Interviewer: What is the target, and where does the binder sit?

Designer: It is a DUF3764 domain-containing protein, possibly just one domain of it. A 94-residue minibinder lies against a mostly helical site, a hydrophobic patch with a polar, charged rim. All structures and outcomes here are computed, with no measured affinities behind them.

Interviewer: The target sequence is: MAVTFVVNYEVKDFNIWKERFESNSENRDKAGIKATPYREIQDSNKVYVIGQAPSVEILQGMFGNPKFVELMKQAGVISEPNVVLLQNS

The starting binder, our first template, is: SNFNYYFDPNNAEVAKALIYILFDDNGIELEVTKKSDDEIEVVISGPAEKADKVREDKEELIEQVDEDKLEVEVEEEEKGDEVSVRLIIRRKQQ

The predicted pose of the binder on its target:
């Protein structure tokens, strides 16, 4: 049921992106999503978000929704997100 | 495939989570409640100076409703310096 995810993409400006990411923390909590942002050591505008969601359907619905794609662009995401869904081994 | 995940009361946890993720605006409060297996309530509220944004979010939510499968009832209230919109999203009977 619960799923671990890793999402990575490039952003125009990490500080702007992070402010938008943190501003959504309350609704993310209400949605049951836990997410921790990371940035590449050698490229501070390449972001990785690692976390857990209650189901695969939530993540698929989120990344497949045009409104969410627009929110990511507004946050400064400039590449197509790479989404990896993981299960416990 | 183009699934509409917002508004499936049979999968209310998914619908609730997606609504929270998709409509988070600063200064606007959003509350989503499962009322029954067939019904979800969404309340969008904020200070009166943000009434245009509250109404814009309401319209965007209504546009996402699949009218073949769902119906939506809307109540708007402006009281003092607060504005609120309540949407009841219900699965059509059949």
């Amino acid at each position: 049921m619960a799923v671990t995810f890793v999402v990575n993409y490039e952003v125009k400006d990490f500080n702007i992106w992070k402010e938008r990411f943190e501003s959504n923390s309350e609704n993310r909590d209400k949605a049951g999503i836990k997410a921790t942002p990371y940035r590449e050591i050698q490229d501070s505008n390449k972001v990785y978000v690692i976390g857990q969601a209650p189901s695969v359907e939530i993540l698929q619905g989120m990344f497949g929704n045009p409104k969410f794609v627009e929110l990511m662009k507004q946050a400064g995401v400039i590449s197509e997100p790479n989404v990896v869904l993981l299960q416990n081994s | 495939s183009n699934f509409n995940y917002y508004f499936d009361p049979n999968n209310a946890e998914v619908a609730k989570a997606l609504i929270y993720i998709l409509f988070d605006d600063n200064g606007i409060e959003l509350e989503v409640t499962k009322k029954s297996d067939d019904e979800i309530e969404v309340v969008i509220s904020g200070p009166a100076e943000k009434a245009d944004k509250v109404r814009e979010d309401k319209e965007e939510l209504i546009e996402q409703v699949d009218e073949d499968k769902l119906e939506v009832e809307v109540e708007e209230e402006e009281k003092g310096d607060e504005v609120s919109v309540r949407l009841i999203i219900r699965r059509k009977q059949q």

What happens with leucine in place of the binder's Asp8 and valine in place of its Ile62?

Designer: Neither original residue steadily touches the target. Yet the variant is expected to be a much weaker binder, with no reliable placement. The contacts don't explain why.

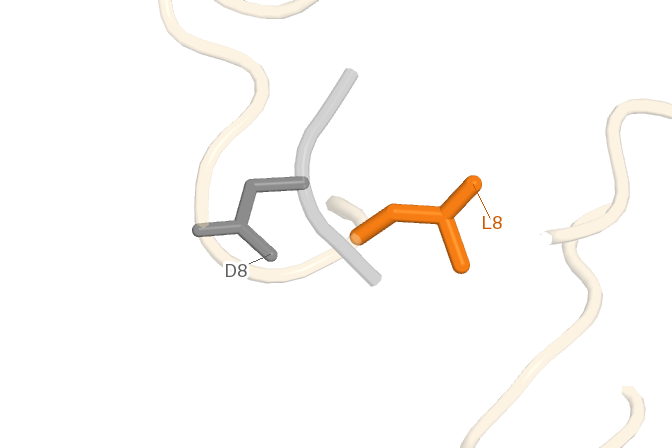
Leucine in place of Asp8, overlaid on the template's pose with no target residue nearby; close-ups show old side chains gray, new ones orange and target residues blue. The close-ups each come from a single predicted structure, whose polar contacts are dashed; only those that persist from model to model count as bonds in the text.

Interviewer: And arginine in place of Leu18, with tryptophan in place of Phe23?

Designer: Leu18, on the first helix, rests against target Ile58, Gly61 and Met62; loop residue Phe23 meets target Lys67. A much weaker binder is expected, without a dependable pose. Burying a charge may be costly, though tryptophan's bulk could contribute.

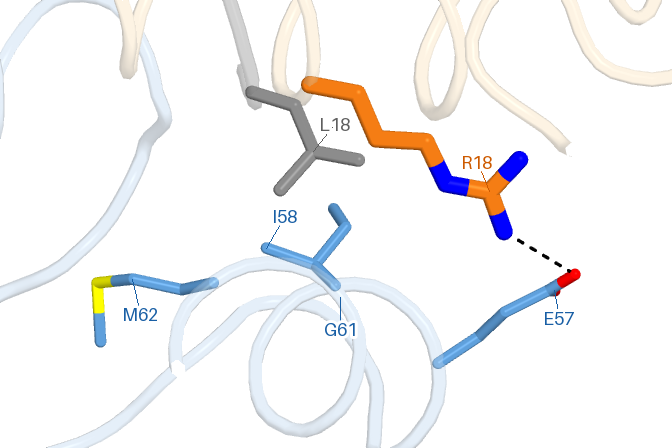
Arginine in place of Leu18, beside target Ile58, Gly61 and Met62.

Interviewer: What about lysine in place of Tyr6 and leucine in place of Val14?

Designer: Loop residue Tyr6 has no steady partner, while Val14, on the first helix, touches target Glu57 and Ile58. This is expected to be a far weaker binder. Its placement is uncertain, and either swap could be responsible.

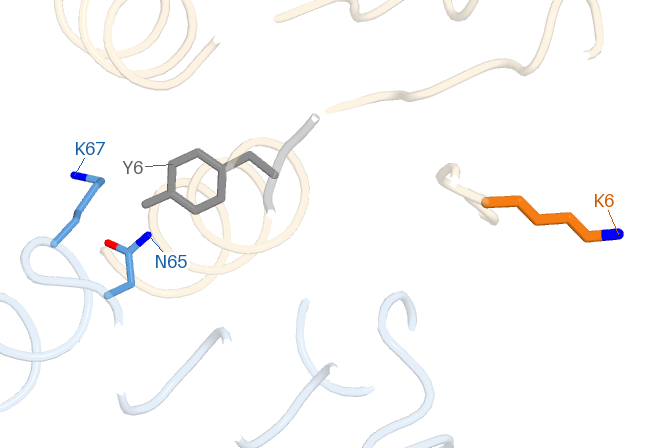
Lysine in place of Tyr6, overlaid on the template's pose near target Asn65 and Lys67.

Interviewer: Glutamine in place of Tyr5, with lysine in place of Leu18?

Designer: Tyr5 grazes target Glu57 from a loop, and Leu18 covers the hydrophobic patch. Again a much weaker binder is expected, with no convincing pose. Both positive residues fare alike at 18, suggesting a nonpolar preference, though neither appears alone.

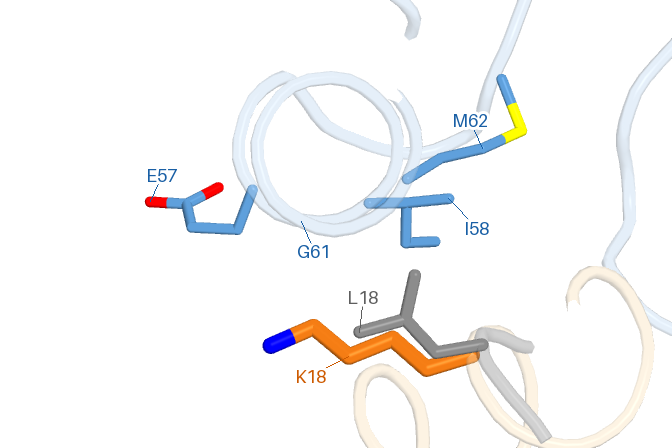
Lysine in place of Leu18, beside target Ile58, Gly61 and Met62.

Interviewer: What does phenylalanine in place of Leu22 do?

Designer: Leu22 ends the first helix against target Asn65, Lys67 and Phe68. The variant is expected to be a weaker binder. The ring keeps those partners and reaches target Leu71, but binder Phe23 loses target Lys67, perhaps through crowding.

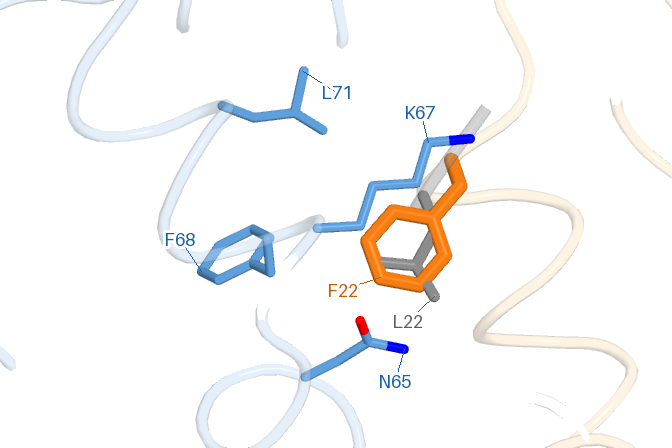
Phenylalanine in place of Leu22, with target Asn65, Lys67, Phe68 and Leu71.

Interviewer: And proline in place of Ile21, with arginine in place of Glu78?

Designer: Ile21 nestles among target Arg28, Ala31, Ile33, Met62 and Phe68; Glu78, on the third strand, has no steady contact. Expect a far weaker binder, lacking a reliable pose. Proline cannot donate a backbone hydrogen bond and may distort the first helix.

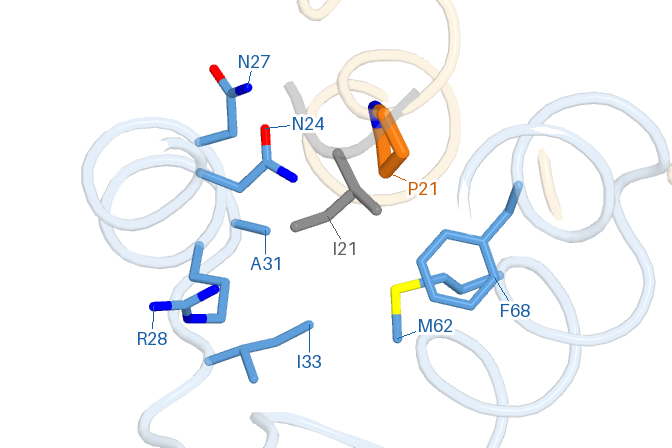
Proline in place of Ile21, among target Arg28, Ala31, Ile33, Met62 and Phe68.

Interviewer: How about glutamate in place of Ile21 alone?

Designer: It replaces the same pocket-filling side chain, and a weaker binder is expected. Glutamate hydrogen-bonds to the target's Asn24 and Arg28 backbone but loses target Phe68. Those bonds probably don't repay stripping water from a charge.

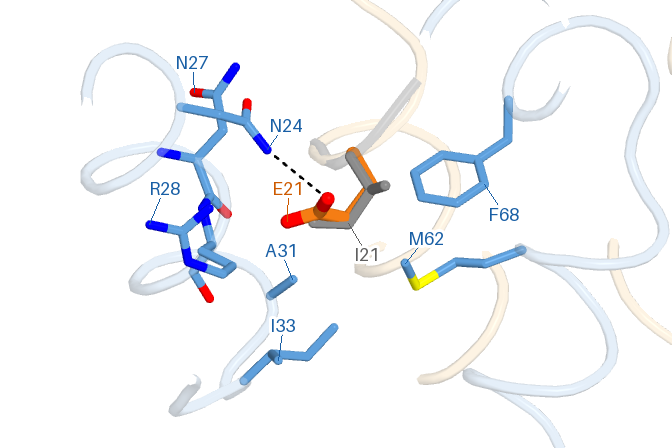
Glutamate in place of Ile21, near target Asn24, Arg28 and Phe68.

Interviewer: Asparagine in place of Val14, plus tyrosine in place of Asp24?

Designer: Val14 touches target Glu57 and Ile58, and loop residue Asp24 meets target Asn24. Predicted binding is about unchanged, so the template stays. Asparagine trades target Glu57 for a hydrogen bond to target Ser55; tyrosine hydrogen-bonds to target Asn24 and reaches target Asn27 and Leu71. Gains and losses may cancel.

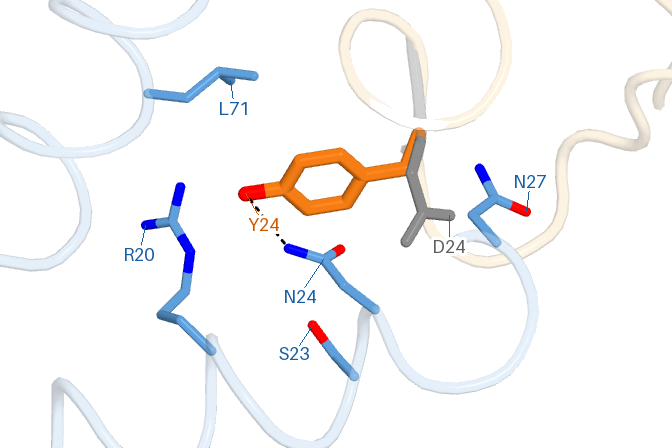
Tyrosine in place of Asp24, near target Asn24, Asn27 and Leu71.

Interviewer: What about leucine in place of Ala12 and methionine in place of Gln64?

Designer: Ala12, on the first helix, has no steady contact; Gln64, on the second, brushes target Asn65. This is expected to be a much stronger binder and becomes the template. Leu12 finds no steady partner and Met64 only grazes target Lys67, so contacts explain little. Either swap might improve the binder's own packing.

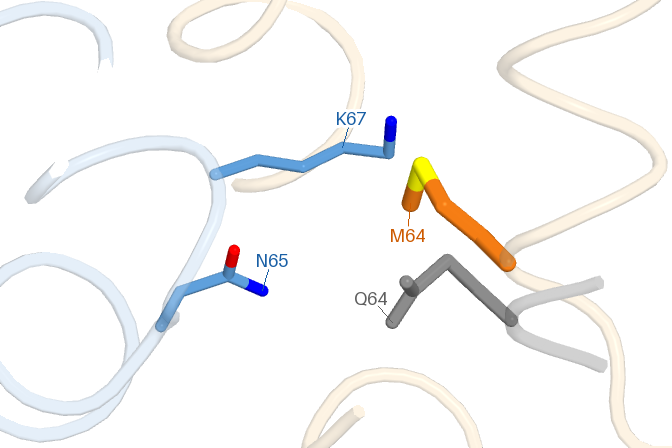
Methionine in place of Gln64, near target Asn65 and Lys67.

Interviewer: And glycine in place of Asp25?

Designer: That loop aspartate lies near target Glu26, another negative charge. An about equally strong binder is expected, and the swap isn't kept. Glycine skims target Asn27, and binder Tyr5 gains target Asn65. Added flexibility may offset the relief from repulsion.

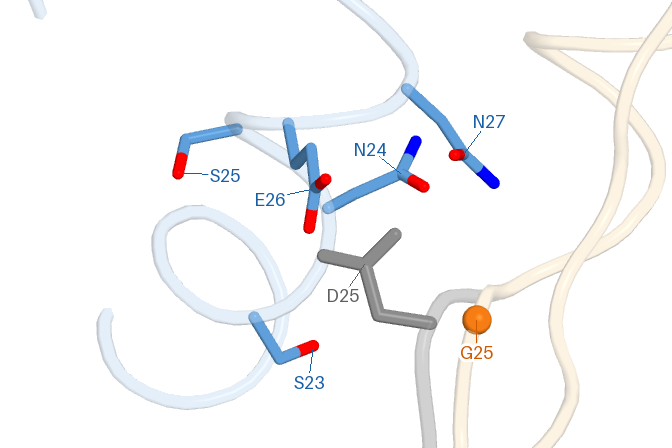
Glycine in place of Asp25, near target Glu26 and Asn27.

Interviewer: Aspartate in place of Tyr20?

Designer: Tyr20, on the first helix, lies across target Asn27, Lys30 and Ala31. The variant is expected to be a far weaker binder. Asp20 makes a backbone hydrogen bond to target Asn27 but stops packing against it. Binder Ala17 loses target Ala31, and binder Leu30 its backbone bond to target Lys30. A short, charged side chain probably covers this rim poorly.

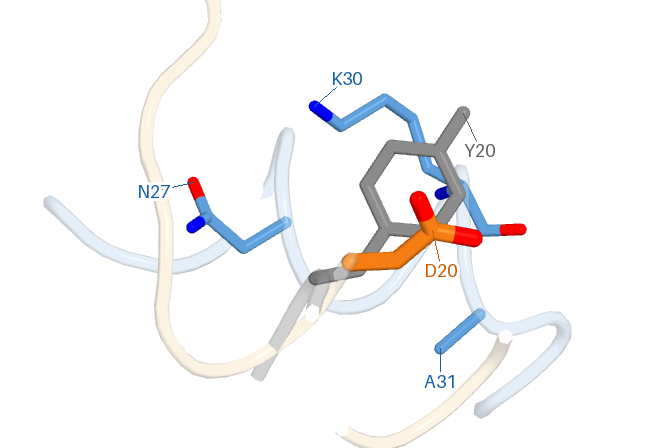
Aspartate in place of Tyr20, beside target Asn27, Lys30 and Ala31.

Interviewer: What of aspartate in place of Glu60, with valine in place of Ile62?

Designer: Both sit on the second helix, where Glu60 grazes target Lys67 and Ile62 has no steady partner. A much weaker binder is expected. Asp60 forms a salt bridge with that lysine, but the pose shifts. Binder Tyr5 and Tyr6 gain contacts while Tyr20 and Leu30 lose some, apparently a poor trade.

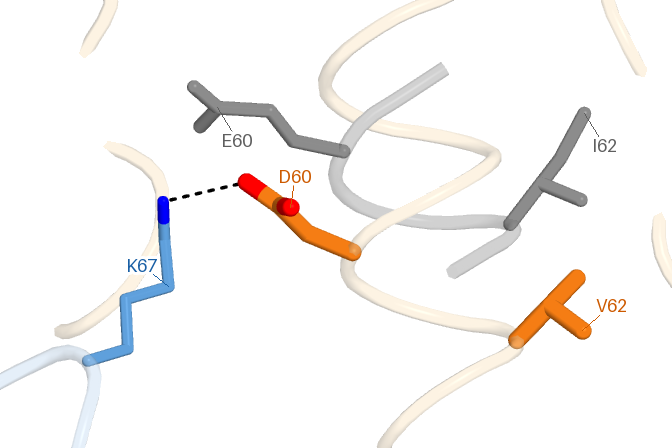
Aspartate in place of Glu60 and valine in place of Ile62, with target Lys67.

Interviewer: And aspartate in place of Glu60, with alanine in place of Leu12?

Designer: Glu60 brushes target Lys67, and Leu12 has no lasting contact. This too is expected to be a far weaker binder. The salt bridge forms again, while binder Tyr20 loses target Ala31. The shorter acid is a shared suspect, but undoing Leu12 could also matter.

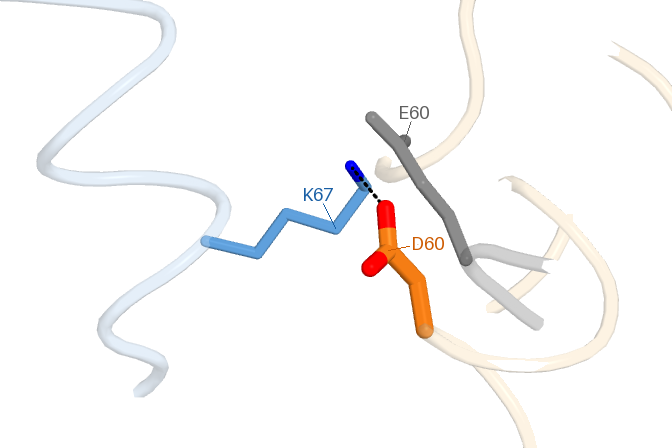
Aspartate in place of Glu60, beside target Lys67.

Interviewer: How about aspartate in place of Asn10?

Designer: This loop residue has no steady target contact. The variant is expected to be a stronger binder and becomes the template. Asp10 has no steady partner either, but binder Asp24 gains a hydrogen bond to target Asn24, while binder Tyr20 loses target Ala31 and binder Leu30 its bond to target Lys30. The contacts give no clear reason; a negative charge might stabilize the start of the first helix.

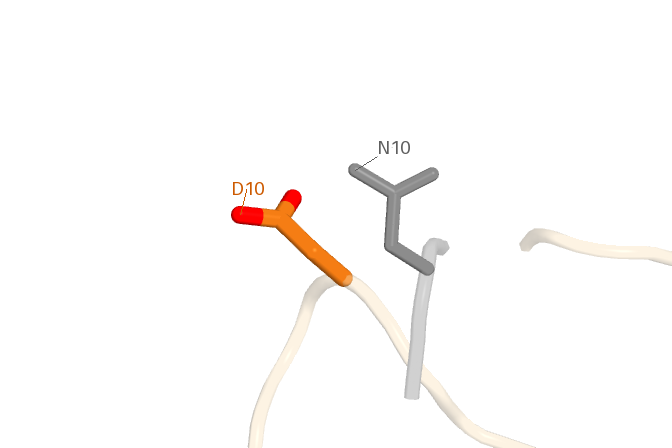
Aspartate in place of Asn10, with no target residue close enough to draw.

Interviewer: Tyrosine in place of Val14, with alanine in place of Leu18?

Designer: Val14 meets target Glu57 and Ile58; Leu18 meets target Gly61 and Met62. Expect a much weaker binder. Tyrosine keeps valine's partners, but alanine makes no steady contact, and binder Asp24 loses its hydrogen bond. A gap over the patch is a plausible cause, although the ring may share the blame.

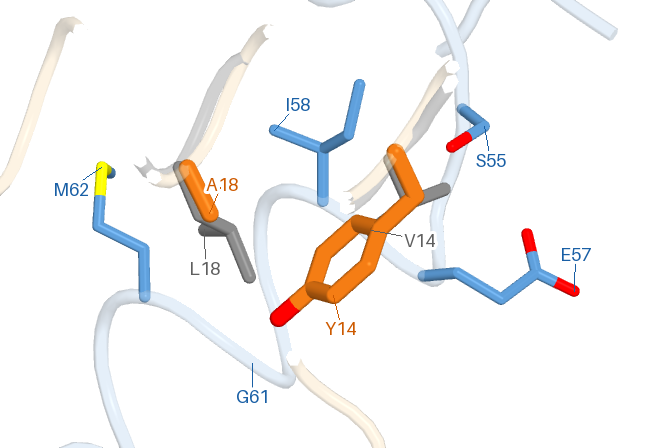
Tyrosine in place of Val14 and alanine in place of Leu18, near target Glu57, Ile58, Gly61 and Met62.

Interviewer: What about tryptophan in place of Phe3 and methionine in place of Ala17?

Designer: Loop residue Phe3 skims target Pro66; Ala17, on the first helix, sits against target Ala31 and Ile58. A far weaker binder is expected. Tryptophan reaches target Gly64 and methionine adds target Pro54, so the contacts don't explain it. The extra bulk may strain the fit.

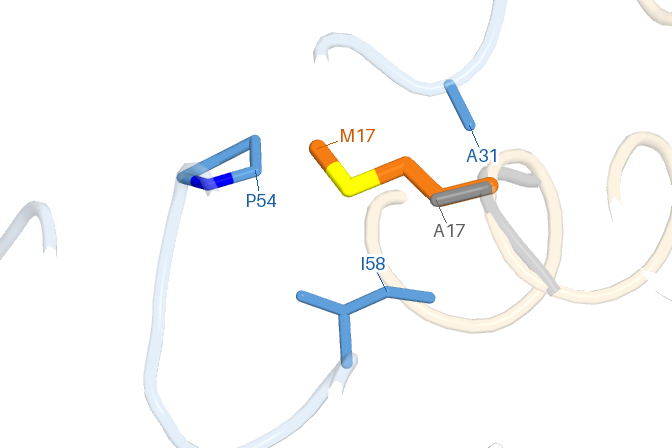
Methionine in place of Ala17, with target Ala31, Pro54 and Ile58.

Interviewer: Valine in place of Leu22, plus tyrosine in place of Phe23?

Designer: Leu22 touches target Asn65, Lys67 and Phe68; Phe23 touches that lysine and makes a backbone hydrogen bond to target Asn27. The result is expected to be a much weaker binder. Valine loses target Asn65, tyrosine keeps only the backbone bond, and binder Tyr20 and Asp24 lose contacts. This end of the helix probably loosens.

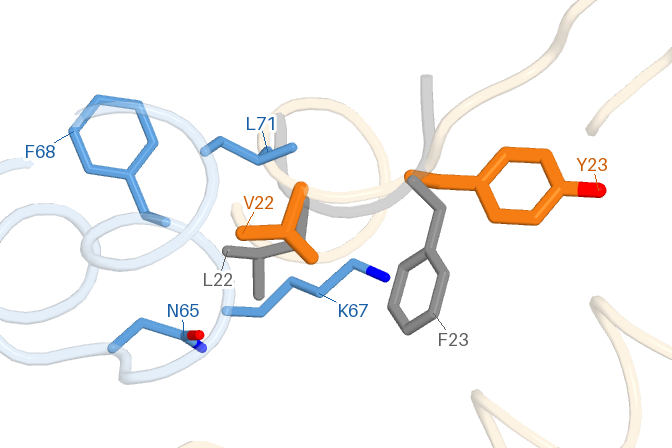
Valine in place of Leu22 and tyrosine in place of Phe23, near target Asn65, Lys67 and Phe68.

Interviewer: And leucine in place of Tyr20, with glutamine in place of Leu22?

Designer: Tyr20 lies on target Asn27 and Lys30, and Leu22 on target Asn65, Lys67 and Phe68. The expectation is a far weaker binder. Leucine retains tyrosine's partners, but glutamine only brushes the target, and binder Ile21 loses target Arg28, Ala31 and Ile33. Together, the swaps seem to partly unseat it.

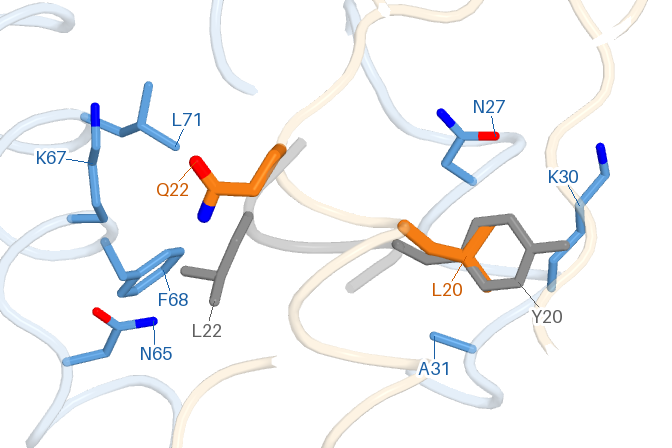
Leucine in place of Tyr20 and glutamine in place of Leu22, near target Asn27, Lys30, Lys67 and Phe68.

Interviewer: Which design comes out best?

Designer: The one carrying Asp10, Leu12 and Met64. It is expected to be a much stronger binder than the start, with a confidently predicted interface. Its sequence is: SNFNYYFDPDNLEVAKALIYILFDDNGIELEVTKKSDDEIEVVISGPAEKADKVREDKEELIEMVDEDKLEVEVEEEEKGDEVSVRLIIRRKQQ

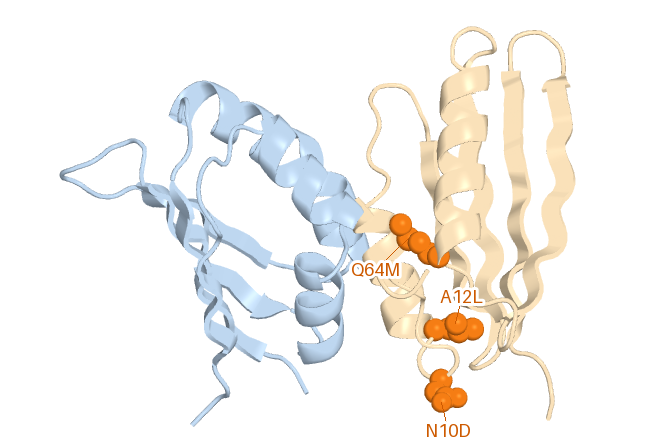
The final complex, target pale blue and binder pale orange, with side chains changed from the start as orange spheres.

Interviewer: So what does this target want from a binder?

Designer: The predictions favor a nonpolar helix face: Val14 and small Ala17 against target Ile58, Leu18 over target Gly61 and Met62, Ile21 in the pocket, and Leu22 against target Phe68. At the rim, they favor aromatic Tyr20 on target Asn27 and Lys30, and Asp24 hydrogen-bonding to target Asn24. Binder Phe23 and Met64 flank target Lys67, which pairs with the long acid Glu60. Away from the interface, they favor Asp10, and Leu12 when paired with Met64.

They disfavor a negative charge at binder positions 20 or 21 and phenylalanine at 22. Paired swaps also caution against charged or tiny residues at 18, proline at 21, bulk at 17, smaller or polar residues at 22, and aspartate at 60. Added contacts alone don't promise stronger predicted binding.